# Swaps in a minibinder against a bacterial SH3 domain-containing protein

Target, a bacterial SH3 domain-containing protein: MKRALLTTTLAAAAAIALAPAASAGTVHEICAQDLYVRTQPAGVIIGTLYRGDHFELSRYSPSGDWAEGYAMGHVNQRGWIQAGWFC

Starting binder: NEDEREYKRLLRELERLIREYKRYIREHRRLGIDRARIRDVEALRRYARRALARLKAAGPSGPDAAEERRIAREAVQNLKINRKEIKKEIKKR

The two are predicted to dock like this:
């Protein structure tokens, strides 16, 4: 009994680390095959994210077509991506 | 009036850009441009179409008209910047 309850505690801690609902931004996985990171909505391309890369979402553009956040993976900096490619 | 004149101008600009971007997508495909870039240009065209649809829904003088004109101005500006780079890509090939 007691050993099984300890393993349950570890699972709860791991879930908190990957889904920070209370954080300033939610980290999302990119499921587009390729996705440009830009300086602004429809702006200059500064890099490319690929399927499996991550993006910490900060906000959407007023129209909702673009997301600003921190890219993590093949690009590691703040920028804008097209909305709708999170999985 | 000036607001309605701008509204009509933005509609025309967005419609023109949507047509031009359709042509650019065809040219990129014909030239064998990288698939990631073609998808990006397709997404830019969708961005333009969404901006047009939102502007039309708001109308020239509705409660959201001024904000939607501001968003459309930004969209037109950004699409013209991208057009410049897209034309360079096509011309290089």
């Amino acid at each position: 009994m007691k050993r099984a309850l300890l393993t349950t505690t570890l699972a709860a801690a791991a879930a908190i680390a990957l889904a920070p609902a209370a954080s300033a931004g939610t980290v999302h996985e990119i499921c587009a095959q390729d996705l440009y990171v830009r300086t602004q909505p429809a702006g200059v391309i500064i890099g490319t994210l690929y399927r499996g890369d991550h993006f910490e979402l900060s906000r959407y553009s007023p129209s909702g077509d673009w997301a600003e956040g921190y890219a993590m993976g093949h690009v590691n900096q703040r920028g804008w991506i097209q909305a709708g490619w999170f999985c | 009036n000036e607001d309605e004149r701008e509204y009509k101008r933005l509609l025309r600009e967005l419609e023109r850009l949507i047509r031009e971007y359709k042509r650019y997508i065809r040219e990129h495909r014909r030239l064998g441009i990288d698939r990631a870039r073609i998808r990006d240009v397709e997404a830019l065209r969708r961005y333009a179409r969404r901006a047009l649809a939102r502007l039309k829904a708001a109308g020239p003088s509705g409660p959201d008209a001024a904000e939607e004109r501001r968003i459309a101005r930004e969209a037109v500006q950004n699409l013209k910047i991208n057009r410049k780079e897209i034309k360079k890509e096509i011309k290089k090939r």

All structures and binding outcomes here are computed predictions, not measurements.

## D40E

Is D40E predicted to be good or bad for binding?

Prediction: Good. On binder helix 2, Glu40 keeps the salt bridge that Asp40 makes with target Arg38 and also rests against target Tyr36, plausibly thanks to its longer reach. Binder Arg50 gains a hydrogen bond to target Ser63. The swap is carried forward.

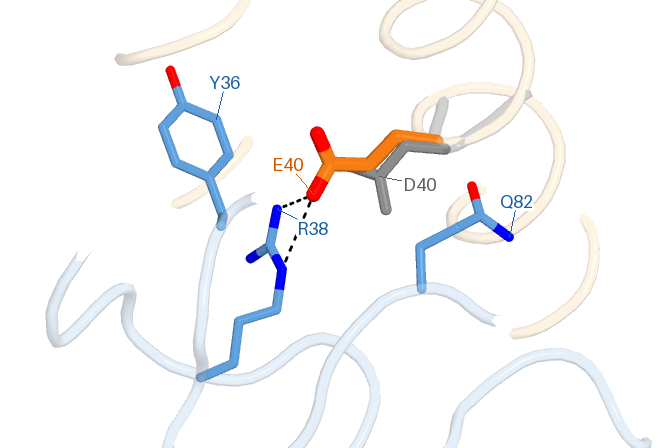
D40E, with the old side chain gray, the new one orange, and target Tyr36, Arg38 and Gln82 blue. Only one of the repeated predictions is pictured each time, with dashes for its possible hydrogen bonds; the text counts only contacts that most of the models share.

## A43E+N78E

Is A43E+N78E expected to bind less or more avidly than the best design so far?

Prediction: Far less avidly, with no reliable bound arrangement. Before the swaps, binder Ala43 sits against target Asp65 and Trp66, and Asn78, on binder helix 3, meets target Ala42. Glutamate at 43 may crowd its site and repel the aspartate, though neither swap is tested alone. Both are dropped.

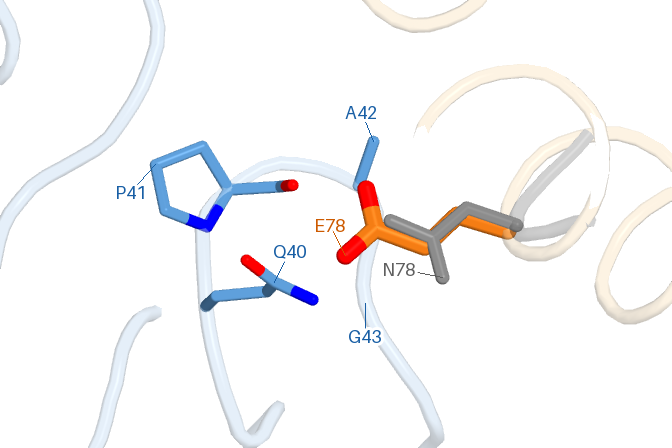
N78E beside target Gln40, Pro41, Ala42 and Gly43.

## A36I+E40W+R46N+E85W

Would this candidate's modelled binding be weaker or stronger than that of the best design so far?

Prediction: Much weaker, most likely, and no convincing complex emerges. The swaps remove the salt bridges from binder Glu40 to target Arg38 and from binder Arg46 to target Asp65, a plausible cost. They also enlarge binder Ala36, against target Trp85, and binder Glu85, which grazes target Ile45. None is kept.

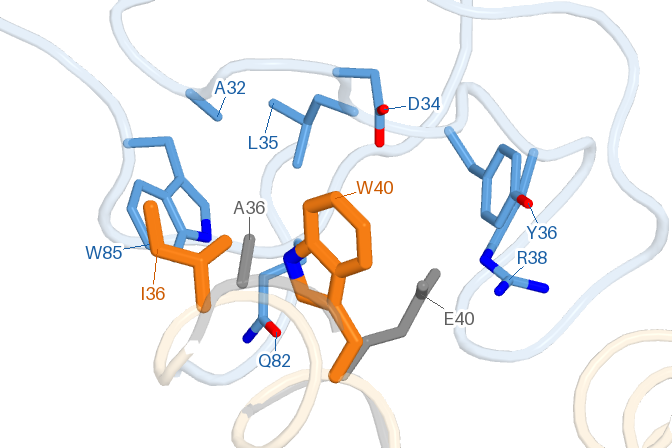
E40W and A36I near target Tyr36, Arg38 and Trp85.

## R37Q+R50G+E74P+N82V

Which better describes this candidate's expected binding: stronger than the best design so far, or weaker?

Prediction: Far weaker, with its placement uncertain. Binder Arg37 and Arg50 give up the charges that pair with target Asp34 and Asp65. Binder Glu74 and Asn82 lose the groups that hydrogen-bond to target Gln40 and Arg38, respectively. Glycine and proline may also destabilize the helices. The swaps are discarded.

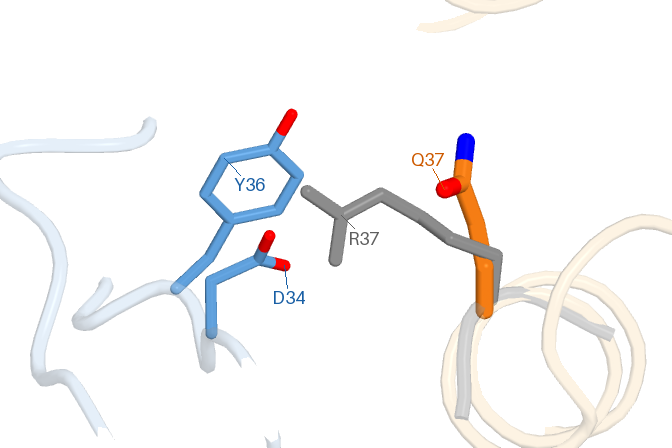
R37Q beside target Asp34 and Tyr36.

## R37Y+R39I+E74T+I81W

Is R37Y+R39I+E74T+I81W predicted to make the binder stickier toward the target?

Prediction: No, likely less sticky. Binder Trp81 lies against target Val44 and Ile45, and binder Ile39 contacts target Gln82 and Trp85. However, binder Tyr37 offers target Asp34 a hydrogen bond in place of a salt bridge, and binder Thr74 only brushes target Gln40, losing a hydrogen bond. These polar losses may outweigh the added packing. The candidate is set aside.

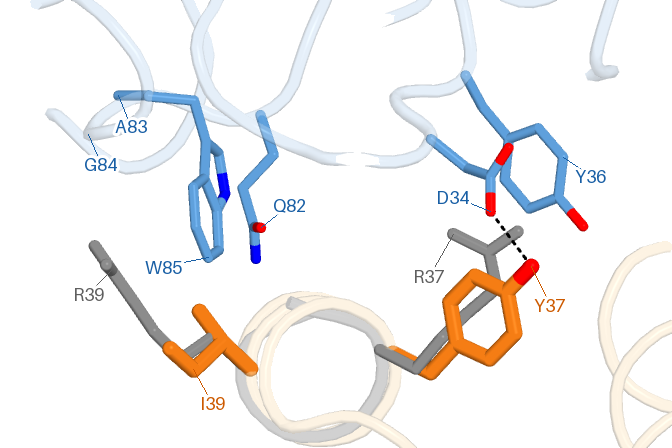
R39I and R37Y with target Asp34, Tyr36, Gln82 and Trp85.

## R39M+R46K

How would computed binding shift if the binder took on R39M+R46K?

Prediction: It would likely weaken. Binder Met39 leans on target Trp85, as the arginine does, but binder Lys46 hardly reaches target Asp65. The lost salt bridge suggests that arginine's length and shape matter alongside its charge. Both arginines stay.

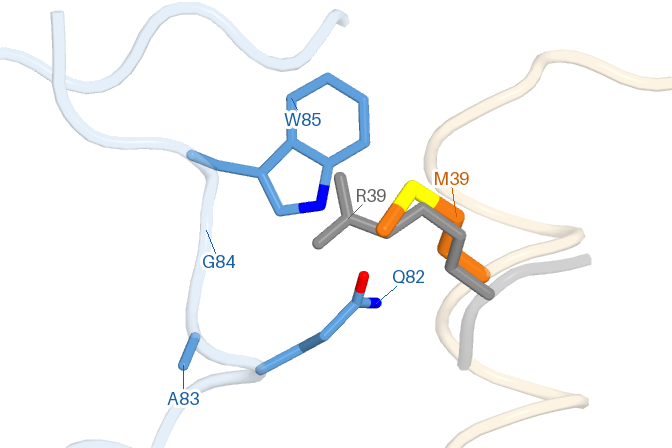
R39M near target Gln82 and Trp85.

## N78D

Good or bad for predicted binding: N78D?

Prediction: Bad. Binder Asp78 touches target Ala42 just as Asn78 does, but binder Glu74 loses its hydrogen bond to target Gln40. A new negative charge one helical turn away may disturb that glutamate. The swap is not adopted here.

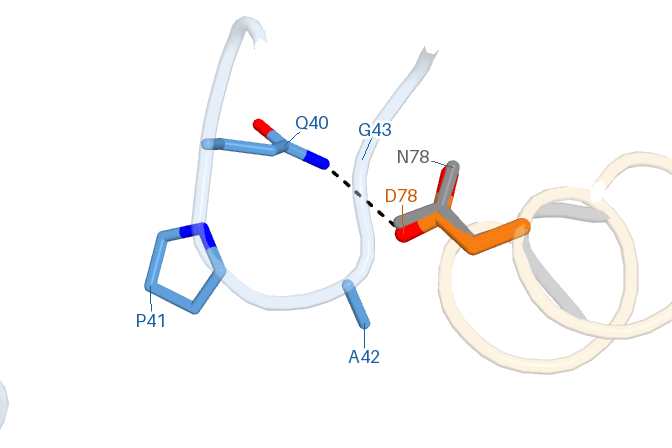
N78D beside target Gln40, Pro41, Ala42 and Gly43.

## R37Y+L44F+R50Y+N82W

Would you expect this candidate to bind less or more avidly than the best design so far?

Prediction: Much less avidly, without a dependable fit. Aromatic rings replace binder Arg37 and Arg50, the partners of target Asp34 and Asp65. They also replace binder Leu44, nestled against target Ala42 and Trp66, and binder Asn82, hydrogen-bonded to target Arg38 and the Ala42 backbone. Crowding and lost polar contacts could both contribute. Nothing is retained.

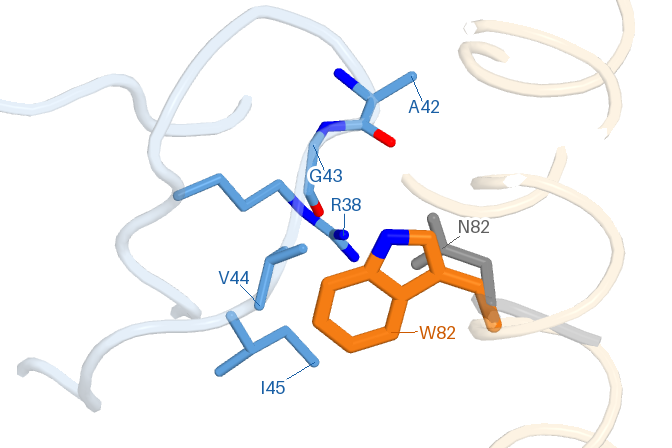
N82W near target Arg38, Ala42 and Gly43.

## Y24F+E85Q

Would Y24F+E85Q be predicted to bind more weakly than the best design so far, or more strongly?

Prediction: More strongly, most likely. Binder Gln85 settles against target Ile45, which Glu85 only grazes, and binder Glu89 gains a hydrogen bond to target Tyr36. A neutral amide may suit a nonpolar neighbour better than a charge does. Position 24, on binder helix 1, has no lasting target contact either way, but could act through the fold. Both swaps are carried forward.

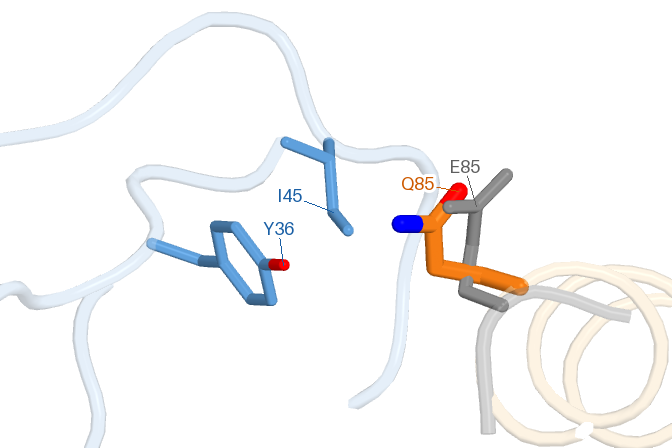
E85Q with target Tyr36 and Ile45.

## A36L+E40D+A48L+N78D

Is this candidate better described as a stronger or a weaker predicted binder than the best design so far?

Prediction: A far stronger binder. Where binder Ala36 meets only target Trp85, Leu36 also covers target Ala32 and Asp34. Binder Asp40 keeps the salt bridge to target Arg38 but leaves target Tyr36. Binder Asp78 trades the asparagine's contact with target Ala42 for a hydrogen bond to target Gln40 and packing against Gly43 and Val44. Binder Leu48, like Ala48, makes no persistent target contact.

Elsewhere, binder Arg37 gains a hydrogen bond to the target's Asp34 backbone, and binder Tyr47 and Leu79 reach target Pro41 and Ala42, respectively. Binder Arg39 loses a backbone hydrogen bond to target Gln82.

Because E40D reverses a gain and N78D is unfavourable alone, their effects may depend on context or be outweighed by the leucines. No single swap can take the credit, and all are carried forward.

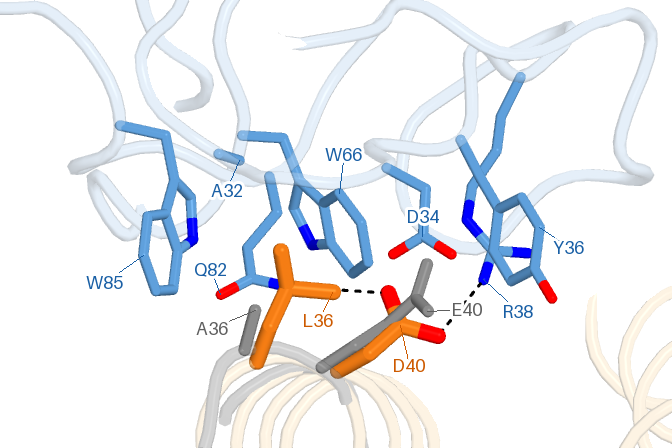
A36L and E40D with target Ala32, Asp34, Arg38 and Trp85.

## R39Y+I81V+N82D+E89Y

Are these swaps expected to make the binder stickier toward the target?

Prediction: No, likely far less sticky, with no trustworthy docking. Binder Asn82 hydrogen-bonds to target Arg38 and the backbone of Ala42 and Gly43, and aspartate's lack of a side-chain donor may matter there. The other swaps alter the binder's partners for target Trp85, Val44 and Tyr36, so the cause is unresolved. All are dropped.

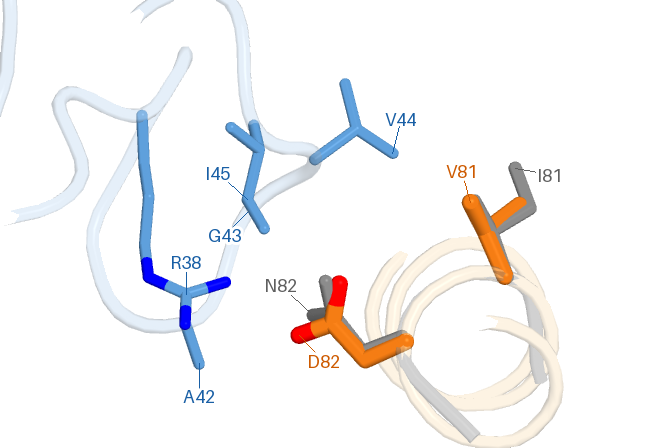
N82D and I81V near target Arg38, Ala42, Gly43 and Val44.

## R37E+L44F+L79M+E89R

How would modelled binding shift with R37E+L44F+L79M+E89R?

Prediction: It would likely weaken sharply, leaving the complex ill-defined. R37E puts a like charge beside target Asp34, and E89R replaces a hydrogen-bond partner of target Tyr36. Changing binder Leu44 and Leu79 may also upset their fit around target Ala42. The best design so far stands.

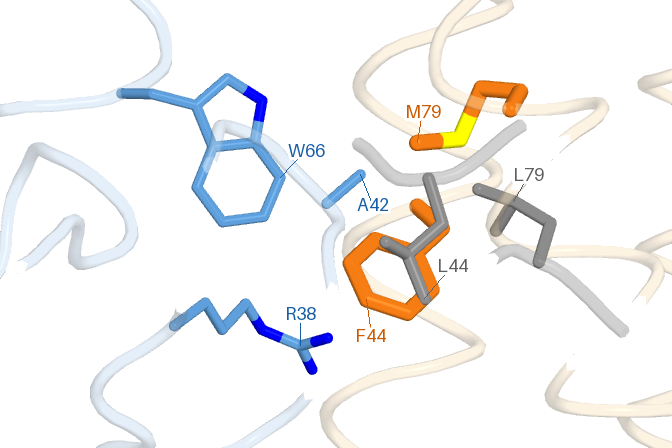
L44F and L79M with target Arg38, Ala42 and Trp66.

## R39V+D78E

Is R39V+D78E good or bad for computed binding?

Prediction: Very bad, and no reliable complex is found. Binder Val39 may be too short to cover target Trp85 as Arg39 does. Binder Glu78 may be too long for the place Asp78 occupies by target Gln40, Gly43 and Val44, which would fit the result of A43E+N78E. Neither swap is kept.

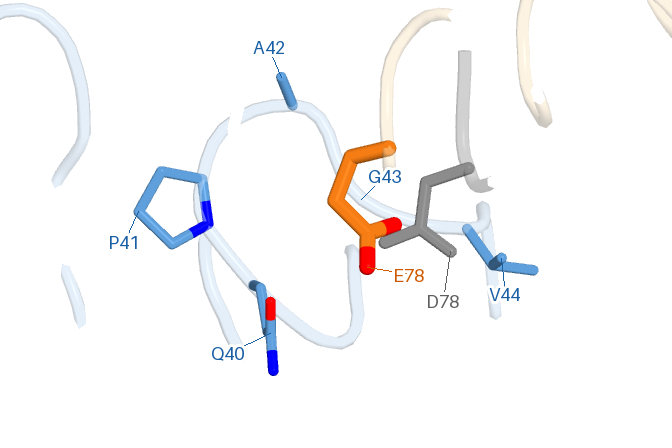
D78E beside target Gln40, Gly43 and Val44.

## L36S+A43D+R46I+Q77K

Is this candidate predicted to bind less or more avidly than the best design so far?

Prediction: Far less avidly, with no settled position on the target. Serine probably cannot match the packing of binder Leu36. R46I removes a salt bridge to target Asp65, while A43D puts a charge against target Trp66. Binder Gln77 has no stable contact to lose. The candidate is discarded.

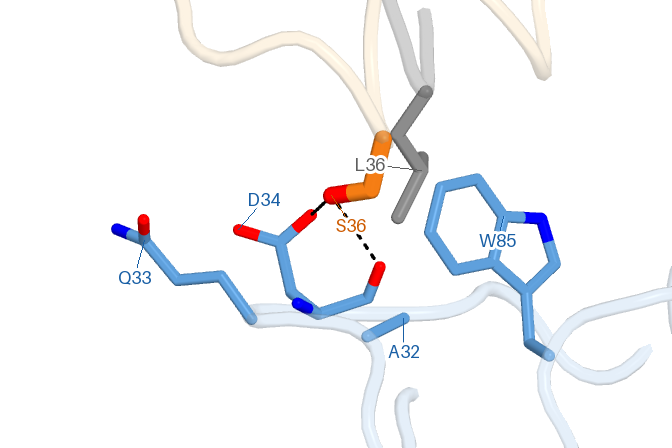
L36S near target Ala32, Asp34 and Trp85.

## L36G

Would L36G make expected binding weaker or stronger than in the best design so far?

Prediction: Much weaker, most likely, and the binder cannot be placed with confidence. Glycine removes the side chain that spans target Ala32, Asp34 and Trp85. This lone swap shows that binder Leu36 matters, probably through packing, although glycine may also loosen helix 2. The leucine stays.

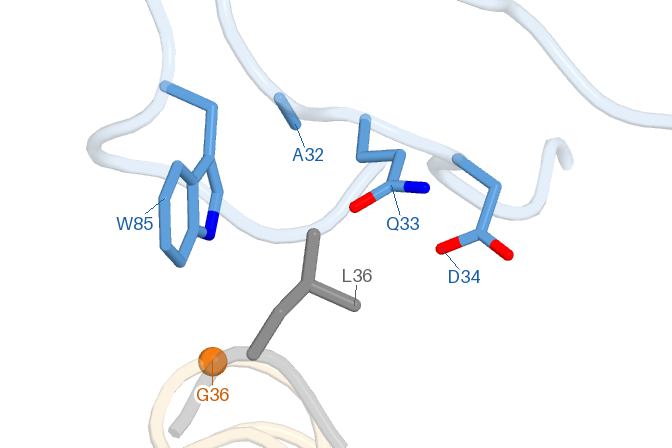
L36G near target Ala32, Asp34 and Trp85.

## D40Y+L44W

Which better describes D40Y+L44W: a stronger predicted binder than the best design so far, or a weaker one?

Prediction: A much weaker one, lacking a credible bound structure. Tyrosine cannot reproduce binder Asp40's salt bridge to target Arg38, and tryptophan may overfill binder Leu44's space by target Ala42 and Trp66. Both swaps are dropped.

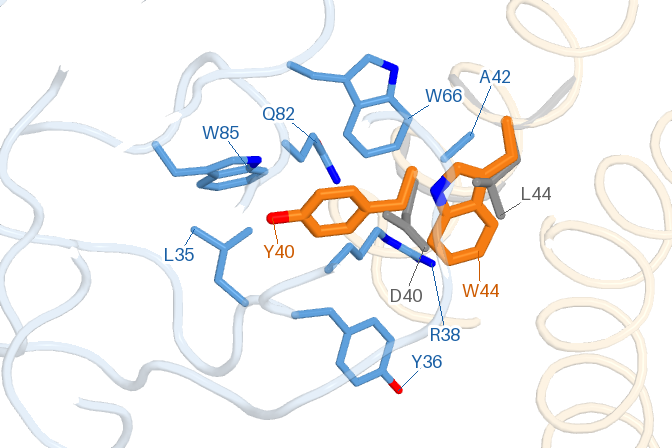
D40Y and L44W with target Tyr36, Arg38, Ala42 and Trp66.

## L36V+R37L+D78L+N82V

Is L36V+R37L+D78L+N82V predicted to make the binder stickier?

Prediction: No, likely far less sticky. Binder Val36 and Leu37 both lose target Asp34, binder Leu78 touches target Gln40 without hydrogen bonding, and binder Val82 merely rests on target Gly43. Binder Leu79 also leaves target Ala42. New hydrogen bonds, from binder Val36's backbone to target Gln82 and from binder Gln85 to target Ile45's backbone, apparently cannot offset the lost polar contacts. None of the swaps is kept.

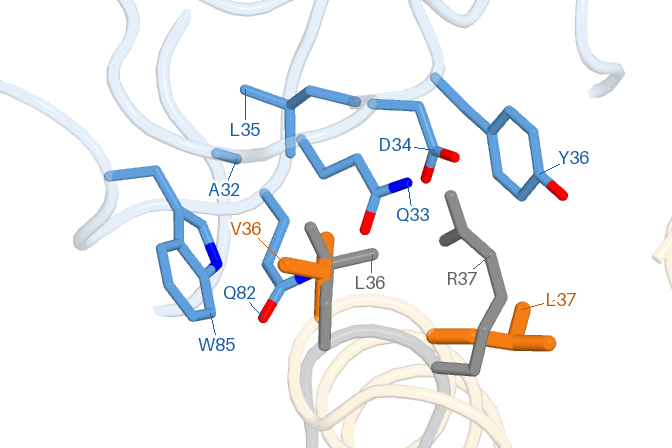
L36V and R37L with target Ala32, Asp34, Tyr36, Gln82 and Trp85.

## The overall best design

The best design carries Y24F+A36L+A48L+N78D+E85Q and is predicted to bind far better than the start: NEDEREYKRLLRELERLIREYKRFIREHRRLGIDRLRIRDVEALRRYLRRALARLKAAGPSGPDAAEERRIAREAVQDLKINRKQIKKEIKKR

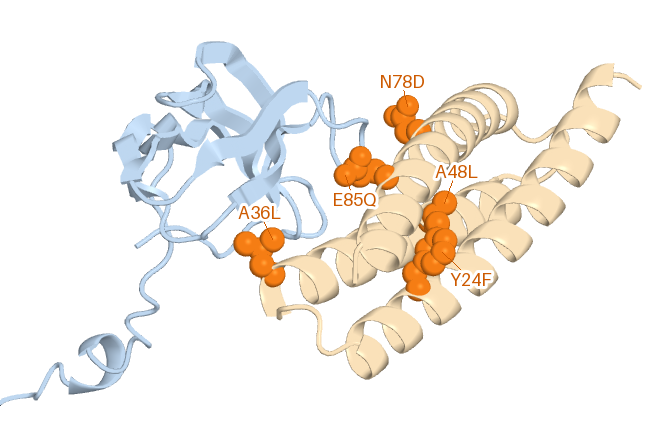
The final complex, with the target pale blue, the binder pale orange, and side chains that differ from the start as orange spheres.

## What this target wants from a binder

On binder helix 2, the predictions favor complementary charges: arginine at 37 for target Asp34, arginines at 46 and 50 for target Asp65, and aspartate or glutamate at 40 for target Arg38. They also favor well-fitted packing, with binder Leu36 and Arg39 on target Trp85, binder Ala43 and Leu44 on target Trp66, and binder Tyr47 on target Pro41 and Ala42.

On helix 3, they favor short polar side chains facing the target's Gln40 to Val44 loop: binder Asn82 and, in the final context, Asp78. Binder Leu79 and Ile81 add nonpolar contact, and binder Glu89 hydrogen-bonds to target Tyr36.

The predictions disfavor glycine at binder position 36. On the less direct evidence of combined swaps, they also disfavor aromatics at 40 or 44, acids at 43, glutamate at 78, and replacing Asn82 or the salt-bridging arginines.